Edits to a minibinder against a GTA-gp10 family protein

The target is a GTA-gp10 family protein from Lichenihabitans psoromatis.

Target sequence: MGERQYGVEAIFAGDPVRFDLRPDQASVESLEAAIGSPFAAFTRFRDGLWTISDIRMVLGHAYPDAVLMQGLTRVAAVDAAIVARPAATYAPLAIKILEAFLFGLAADQVRFVEGPAL

Starting binder sequence: SKARELTVEEEEATYTIYYVPSGDSLLIQIERTDNENPRDIYLFILEIPLKSDSTAEEIVEKVREKLSEYIDIDDVLEKFEEELEEFLEELR

The predicted pose of the binder on its target:
């Protein structure tokens, strides 16, 4: 069941892509194994305390049709995007994906995220 | 089809605007990167209704309205409007 208010539609590597962290038990367990508590990760990301692996895991878990294989999530489009641009480029998107998952986003709301201040 | 991209370099920041039709809307994504502190990246994602009779001015005004609580980038949006005029003619 797709819910646009809990997903983030973004332009990613030139394509419209809907990122949606799944709330079912298996998906949450996989995400938590990769990045820890999603709420703590959201707070940490906003403070600029993310790793590149954190960003990869959030984007990969939310990417359409991602399949989790024993805690390994490798999405070629995500891997390519992360190495093609400065590492911080995708932190705002990852933050917004976590925000949508944790709290939901209002319809027609501007999705604004400031990058980390270090 | 791939999103189109417009880059606008200003004194304090560089803006990259991606846009692509998606469903009944134009999906618009604006990245702002500070020229002095590249860690300061702002991301705005907007869906604006797109109809066969939509004008670039109407679309940009809706973008400006939605951004008004966050940022004022009129000069950037003027260049985006010019880009959209051309784009919309291609959609006819």
């Amino acid at each position: 069941m797709g819910e646009r208010q809990y997903g983030v539609e973004a332009i990613f590597a030139g394509d419209p892509v809907r990122f949606d962290l799944r709330p079912d038990q298996a998906s949450v367990e996989s995400l938590e194994a990769a990045i820890g508590s999603p709420f703590a990760a959201f707070t940490r990301f906003r403070d600029g305390l993310w790793t590149i692996s954190d960003i990869r895991m959030v984007l990969g878990h939310a990417y359409p049709d991602a399949v989790l294989m024993q805690g390994l999530t490798r999405v070629a489009a995500v891997d390519a995007a992360i190495v093609a641009r400065p590492a911080a480029t995708y932190a705002p998107l990852a933050i917004k994906i976590l925000e949508a998952f944790l709290f939901g986003l209002a319809a027609d709301q501007v999705r604004f995220v400031e990058g980390p201040a270090l | 089809s791939k999103a189109r991209e417009l880059t606008v370099e200003e004194e304090e920041a560089t803006y990259t605007i991606y846009y692509v039709p998606s469903g009944d809307s134009l999906l618009i994504q604006i990245e702002r990167t500070d020229n002095e502190n590249p860690r300061d990246i702002y991301l705005f994602i907007l869906e604006i209704p797109l109809k066969s009779d939509s004008t670039a001015e109407e679309i940009v005004e809706k973008v400006r309205e939605k951004l008004s609580e966050y940022i004022d980038i009129d000069d950037v949006l003027e260049k985006f409007e010019e880009e959209l005029e051309e784009f919309l003619e291609e959609l006819r």

All structures and changes in binding described here are computed predictions, not measurements.

1. Y42F+F44L presumably makes the binder far inferior to the starting design, which serves as the reference until a mutant improves on it. In the reference, binder Tyr42 and Phe44 share a strand and rest on target Glu114 and Phe112, respectively. The mutant, lacking a hydroxyl at one site and an aromatic ring at the other, cannot be placed reliably on the target. Either edit could be responsible.

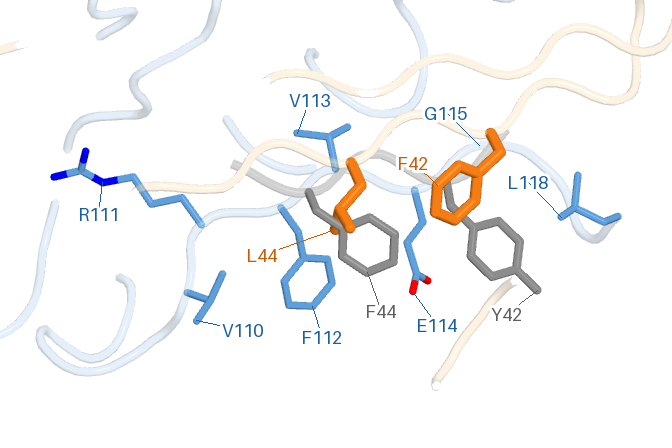
Y42F+F44L near target Phe112 and Glu114, with old side chains in gray, new ones in orange and target residues in blue. These views use one predicted model apiece and draw its polar contacts as dashes; the text follows the consensus of the predictions, so the two can differ.

2. Should the binder carry L27Q, its predicted affinity falls sharply. Binder Leu27 reaches from a strand to target Glu9, Ala10, Ile11 and Pro16. With glutamine there is no dependable bound arrangement, probably because a polar amide suits this largely nonpolar patch poorly.

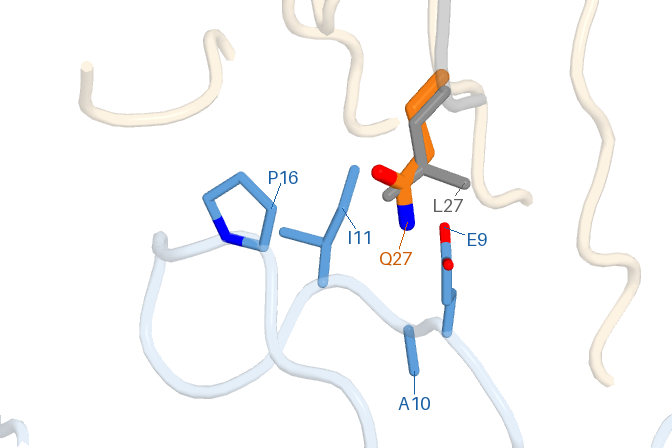
L27Q with target Glu9, Ala10, Ile11 and Pro16.

3. With Y42T+K66M in place, modelled binding is about the same as for the reference. Binder Thr42 contacts target Phe112 where tyrosine met Glu114, and Met66, on a binder helix, lies against target Val110 as lysine did. The tolerance at position 42 casts suspicion on F44L in mutant 1, without isolating it. Neither edit is kept.

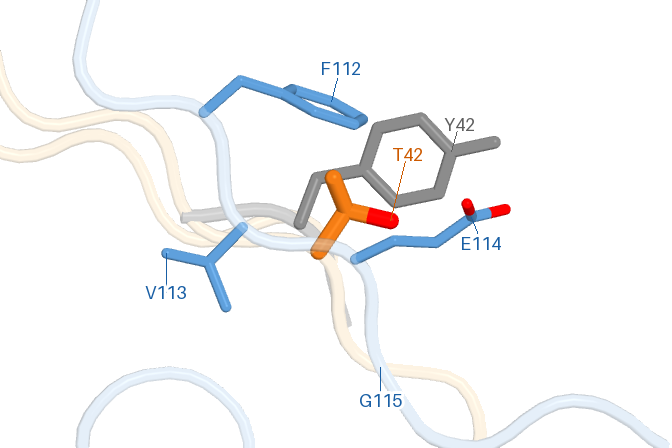
Y42T with target Phe112, Val113, Glu114 and Gly115.

4. In comparison to the reference, the binder carrying L27Y+I41Q shows a large predicted loss of affinity. Binder Leu27 covers the patch around target Ile11, while binder Ile41 meets the helical target residues Ala88 and Pro92 and makes a backbone hydrogen bond with Gly115. No clear complex emerges for the mutant. Both edits bring polar groups into mainly hydrophobic contacts, which may be the cause.

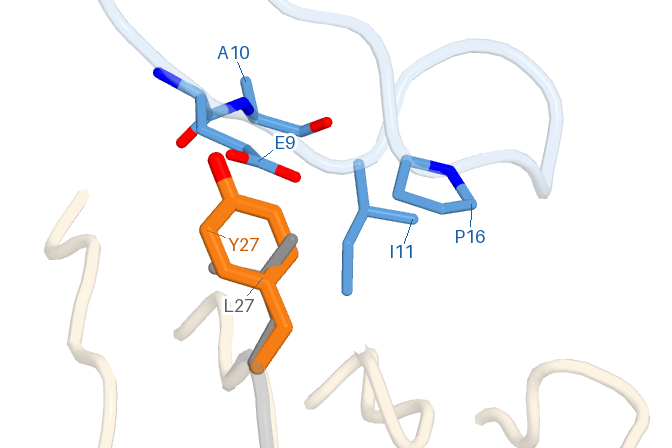
L27Y laid onto the reference pose, with target Glu9, Ala10, Ile11 and Pro16.

5. Computationally, the binder carrying I45K binds much less favorably than the reference. Binder Ile45 sits against target Ala10 and Arg111 and pairs with the Arg111 backbone. Lysine would put a positive charge beside that arginine and remove a branched, strand-favoring side chain, which may be why the mutant finds no settled position.

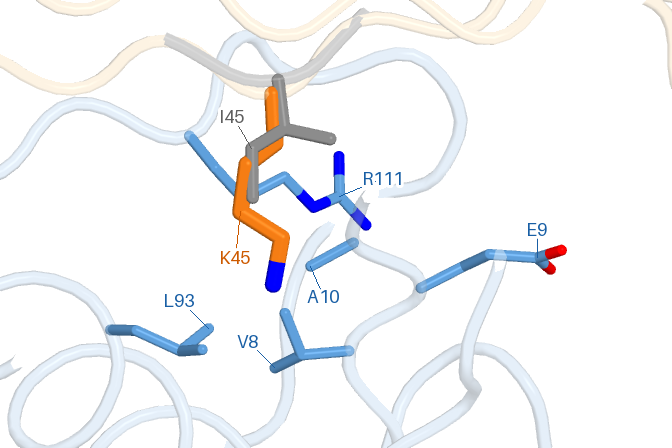
I45K laid onto the reference pose, near target Ala10, Leu93 and Arg111.

6. For binding to the target, A3E is predicted to be very harmful. Binder Ala3, in a loop, nestles against target Ile11 and Gly14 and shares a backbone hydrogen bond with the latter. The mutant's placement is uncertain. A longer, charged side chain plausibly cannot fit so close an approach.

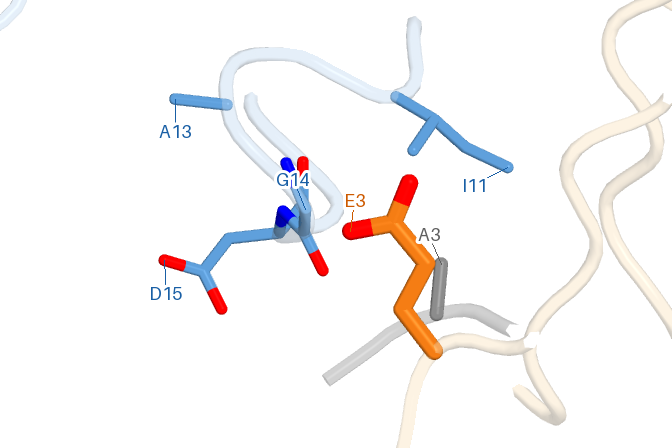
A3E laid onto the reference pose, with target Ile11, Ala13, Gly14 and Asp15.

7. In terms of predicted binding, T16I+S22R makes the binder superior to the reference. Binder Ser22, on a strand, hydrogen-bonds to target Glu9, whereas Arg22 lies along Glu9 and forms a salt bridge. Binder Ile16 only grazes target Arg85, where threonine had no steady contact. Elsewhere, binder Glu47 is no longer near the like-charged Glu9, binder Leu27 leaves Glu9, and binder Lys2 loses a hydrogen bond to target Ala13. Better charge pairing is a likely explanation, though the edits are not separated. This mutant becomes the reference.

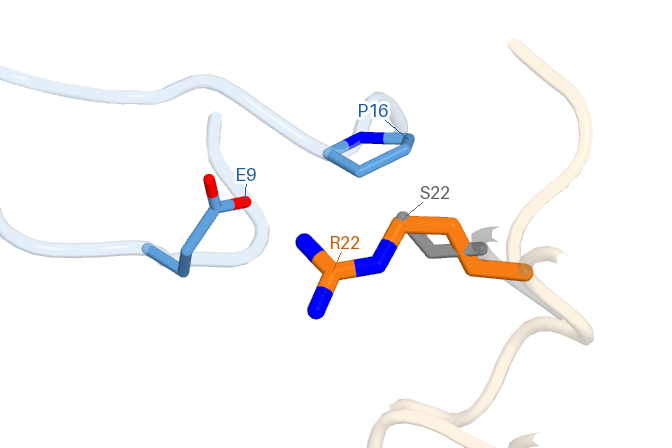
S22R with target Glu9 and Pro16.

8. Should the binder carry K66F, its affinity is expected to rise. Binder Lys66 has no steady contact in the current reference, but Phe66 reaches from its helix to target Arg111, Phe112 and Val113. Binder Leu43 and Ile45 gain backbone hydrogen bonds to target Glu114 and Phe112, respectively, each one residue along from its starting partner. Ile45 also gains side-chain contact with Phe112, while binder Tyr42 leaves Glu114. The ring appears to support a shifted pairing of the two strands. The edit is carried forward.

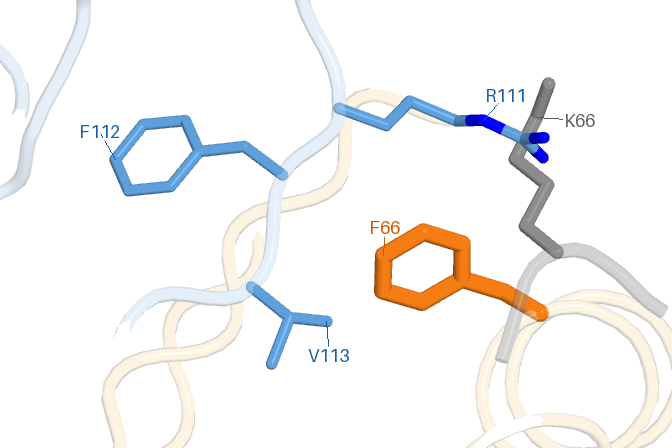
K66F with target Arg111, Phe112 and Val113.

9. With E31K+D40M in place, predicted binding is far weaker than for the reference. Binder Glu31 forms a salt bridge from its strand to target Arg85, whereas Lys31 merely brushes Thr89. In a binder loop, Met40 trades the packing of Asp40 on target Pro116 for glancing contacts with Pro116 and Leu118. Binder Glu5 picks up a salt bridge to Arg85, but binder Tyr18 loses its hydrogen bond there, and packing on target Glu9 and Pro92 loosens. The charge reversal is a plausible cause, although it is not tested alone.

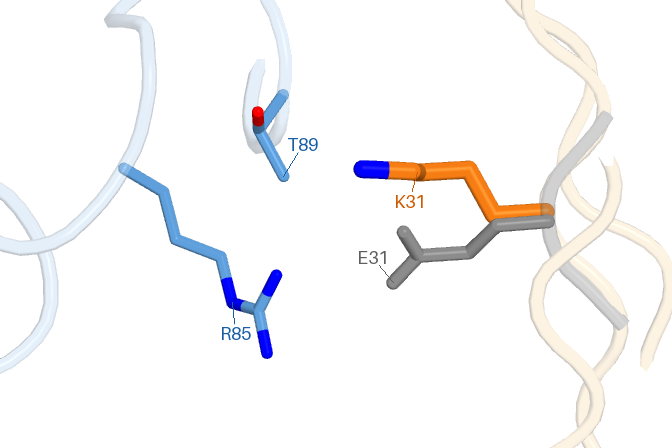
E31K with target Arg85 and Thr89.

10. In comparison to the reference, the binder carrying S25N+E83K shows essentially no change in computed affinity. Binder positions 25, on a strand, and 83, on a helix, make no lasting target contact before or after, which fits the result. The edits are not kept.

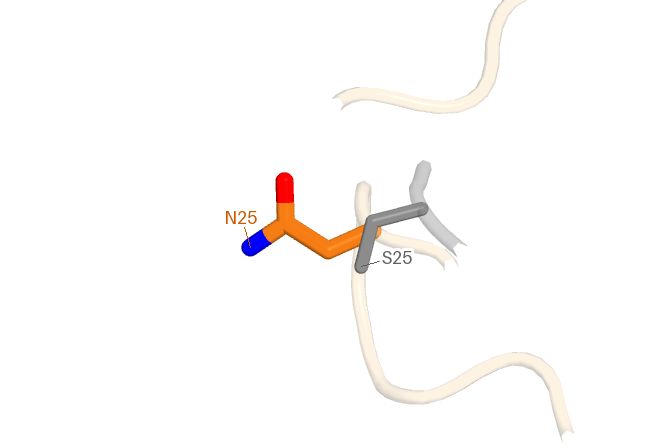
S25N, with no target residue close enough to be drawn.

11. Computationally, the binder carrying Q29Y binds far less favorably than the reference. Binder Gln29, on a strand, lies against target Ile11 and hydrogen-bonds to its backbone. The mutant docks differently, with Tyr29 just reaching target Thr89. The bulky ring probably cannot reproduce the amide's hydrogen bond in the same space.

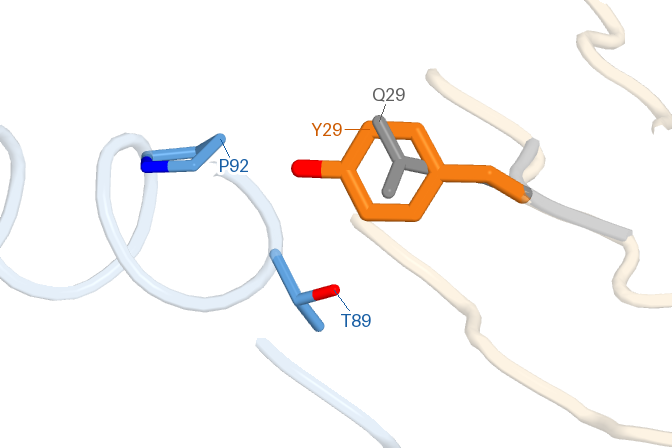
Q29Y with target Thr89 and Pro92, the old binder laid onto the new pose.

12. For binding to the target, K2E+L46T is predicted to be beneficial. In the reference, binder loop residue Lys2 hydrogen-bonds to the target Ala13 backbone, rests on Gly14 and Asp15, and forms a salt bridge with Asp15. Glu2 only skims the latter two. Binder Thr46 lightly touches target Val110 and Arg111, much as leucine touched Arg111. Binder Ala3 and Arg22 also lose packing on target Ile11 and Glu9, respectively. These contacts do not explain the gain. Both edits enter the reference.

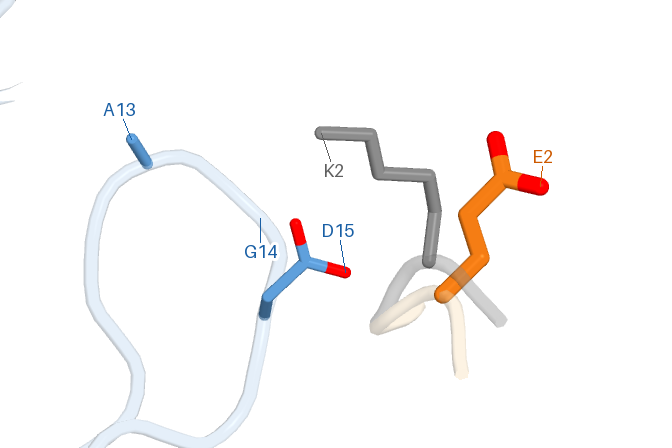
K2E with target Ala13, Gly14 and Asp15.

13. In terms of modelled binding, E31Y+T46V makes the binder far inferior to the reference. Binder Tyr31 leans on target Thr89 in place of the salt bridge to Arg85, binder Val46 has no steady contact, and binder Ile41 comes off target Pro92. Together with mutant 9, this suggests that the acid at position 31 matters, though both mutants carry a second edit.

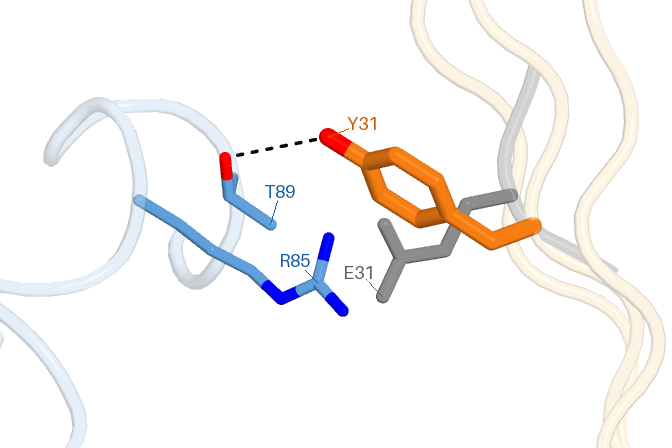
E31Y with target Arg85 and Thr89.

14. Should the binder carry A3R+I41L, its predicted affinity falls steeply. The binder sits differently: its Arg3 loses the hold alanine had on target Gly14, and its Leu41 exchanges target Ala88 and Pro92 for Lys96 and a backbone hydrogen bond with Arg111. As in mutant 6, a long side chain at position 3 may not fit, but altered branching at 41 could also contribute.

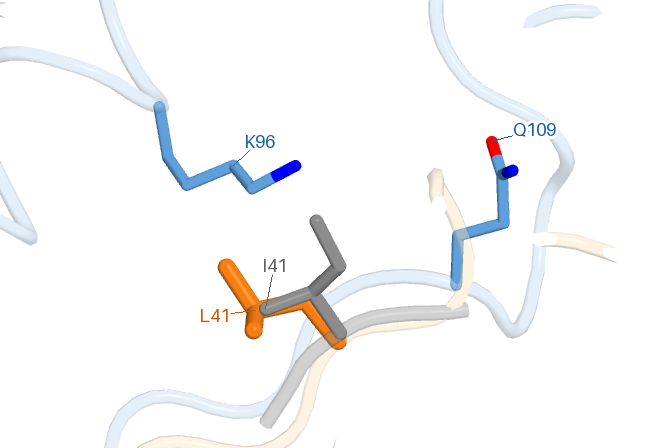
I41L with target Lys96 and Gln109, the old binder laid onto the new pose.

15. With R22K+I45V in place, computed binding is much weaker than for the reference. Binder Lys22 retains the salt bridge to target Glu9 but lacks arginine's contact with Pro16. Binder Val45 keeps its packing and backbone bond with target Phe112 but no longer reaches Ala10. Both edits are conservative, so side-chain reach seems to matter at one or both sites.

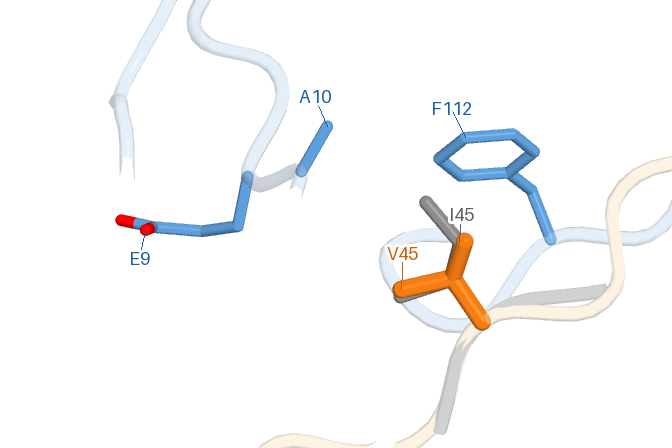
I45V with target Glu9, Ala10 and Phe112.

16. In comparison to the reference, the binder carrying F44W shows a predicted loss of affinity. Binder Phe44 rests on target Val113, whereas tryptophan lies against Phe112. The larger ring presumably fits less well along the paired strands, so aromatic character alone seems insufficient.

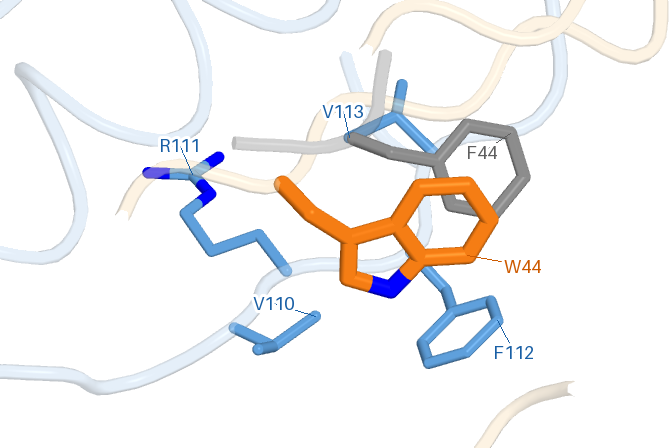
F44W with target Val110, Arg111, Phe112 and Val113.

17. Computationally, the binder carrying L27V+D40L binds very unfavorably compared with the reference. Before the edits, binder Leu27 contacts target Ile11 and binder Asp40 scarcely reaches Pro116. Afterwards there is no trustworthy model of the complex. Valine may be too short to cover Ile11, although a hydrophobic replacement for Asp40 also accompanies the loss in mutant 9.

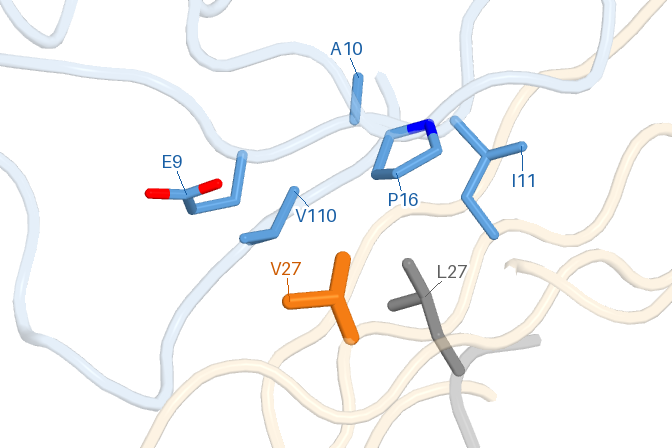
L27V near target Glu9, Ala10, Ile11 and Pro16.

18. For binding to the target, Y42Q+L43M is predicted to be harmful. Binder Tyr42 spans the target loop residues Gly115, Pro116 and Leu118, of which glutamine retains only Leu118. Binder Met43 keeps leucine's contacts with target Pro92 and Phe112 and the backbone bond to Glu114, but loses Leu93. Reduced nonpolar packing at either site could account for the decline.

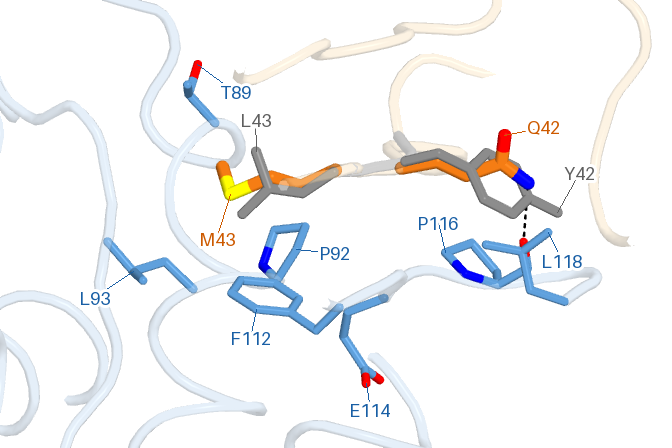
Y42Q+L43M near target Pro92, Leu93, Phe112, Pro116 and Leu118.

The best design is mutant 12, which carries K2E+T16I+S22R+L46T+K66F. It is predicted to bind far better than the starting design, and its interface is modelled with confidence.

Final binder sequence: SEARELTVEEEEATYIIYYVPRGDSLLIQIERTDNENPRDIYLFITEIPLKSDSTAEEIVEKVREFLSEYIDIDDVLEKFEEELEEFLEELR

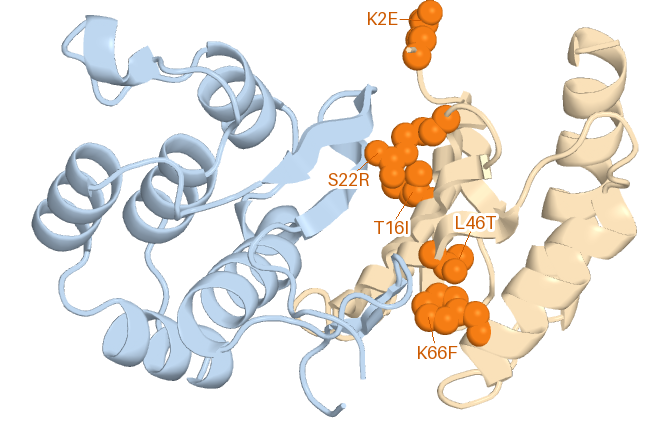
The final complex, with the target in pale blue, the binder in pale orange and side chains that differ from the start as orange spheres.

The predictions favor a binder strand that pairs with the target backbone, through binder Leu43, Ile45 and Glu47 opposite target Glu114, Phe112 and Val110. Closely fitted hydrophobic side chains support this pairing: binder Ile41 and Leu43 on the target helix around Pro92, Ile45 reaching target Ala10, and Phe44 on target Val113. Binder Tyr42 covers the target's terminal loop. Phenylalanine at binder position 66, against target Arg111 to Val113, is the one gain traced to a single edit.

Around target Ile11 and Gly14, the predictions favor a small binder Ala3, a nonpolar Leu27 and the hydrogen-bonding amide of Gln29, alongside the untested Tyr18 and Val20. They also favor complementary charges, with binder Arg22 facing target Glu9 and binder Glu31 facing target Arg85, whereas the salt bridge to target Asp15 appears dispensable. They disfavor polar or charged residues at binder positions 27 and 45 and larger side chains at 3, 29 and 44. On the less direct evidence of paired edits, they also disfavor removing the acid at 31, replacing Ile41, or shortening the side chains at 22, 27 and 45.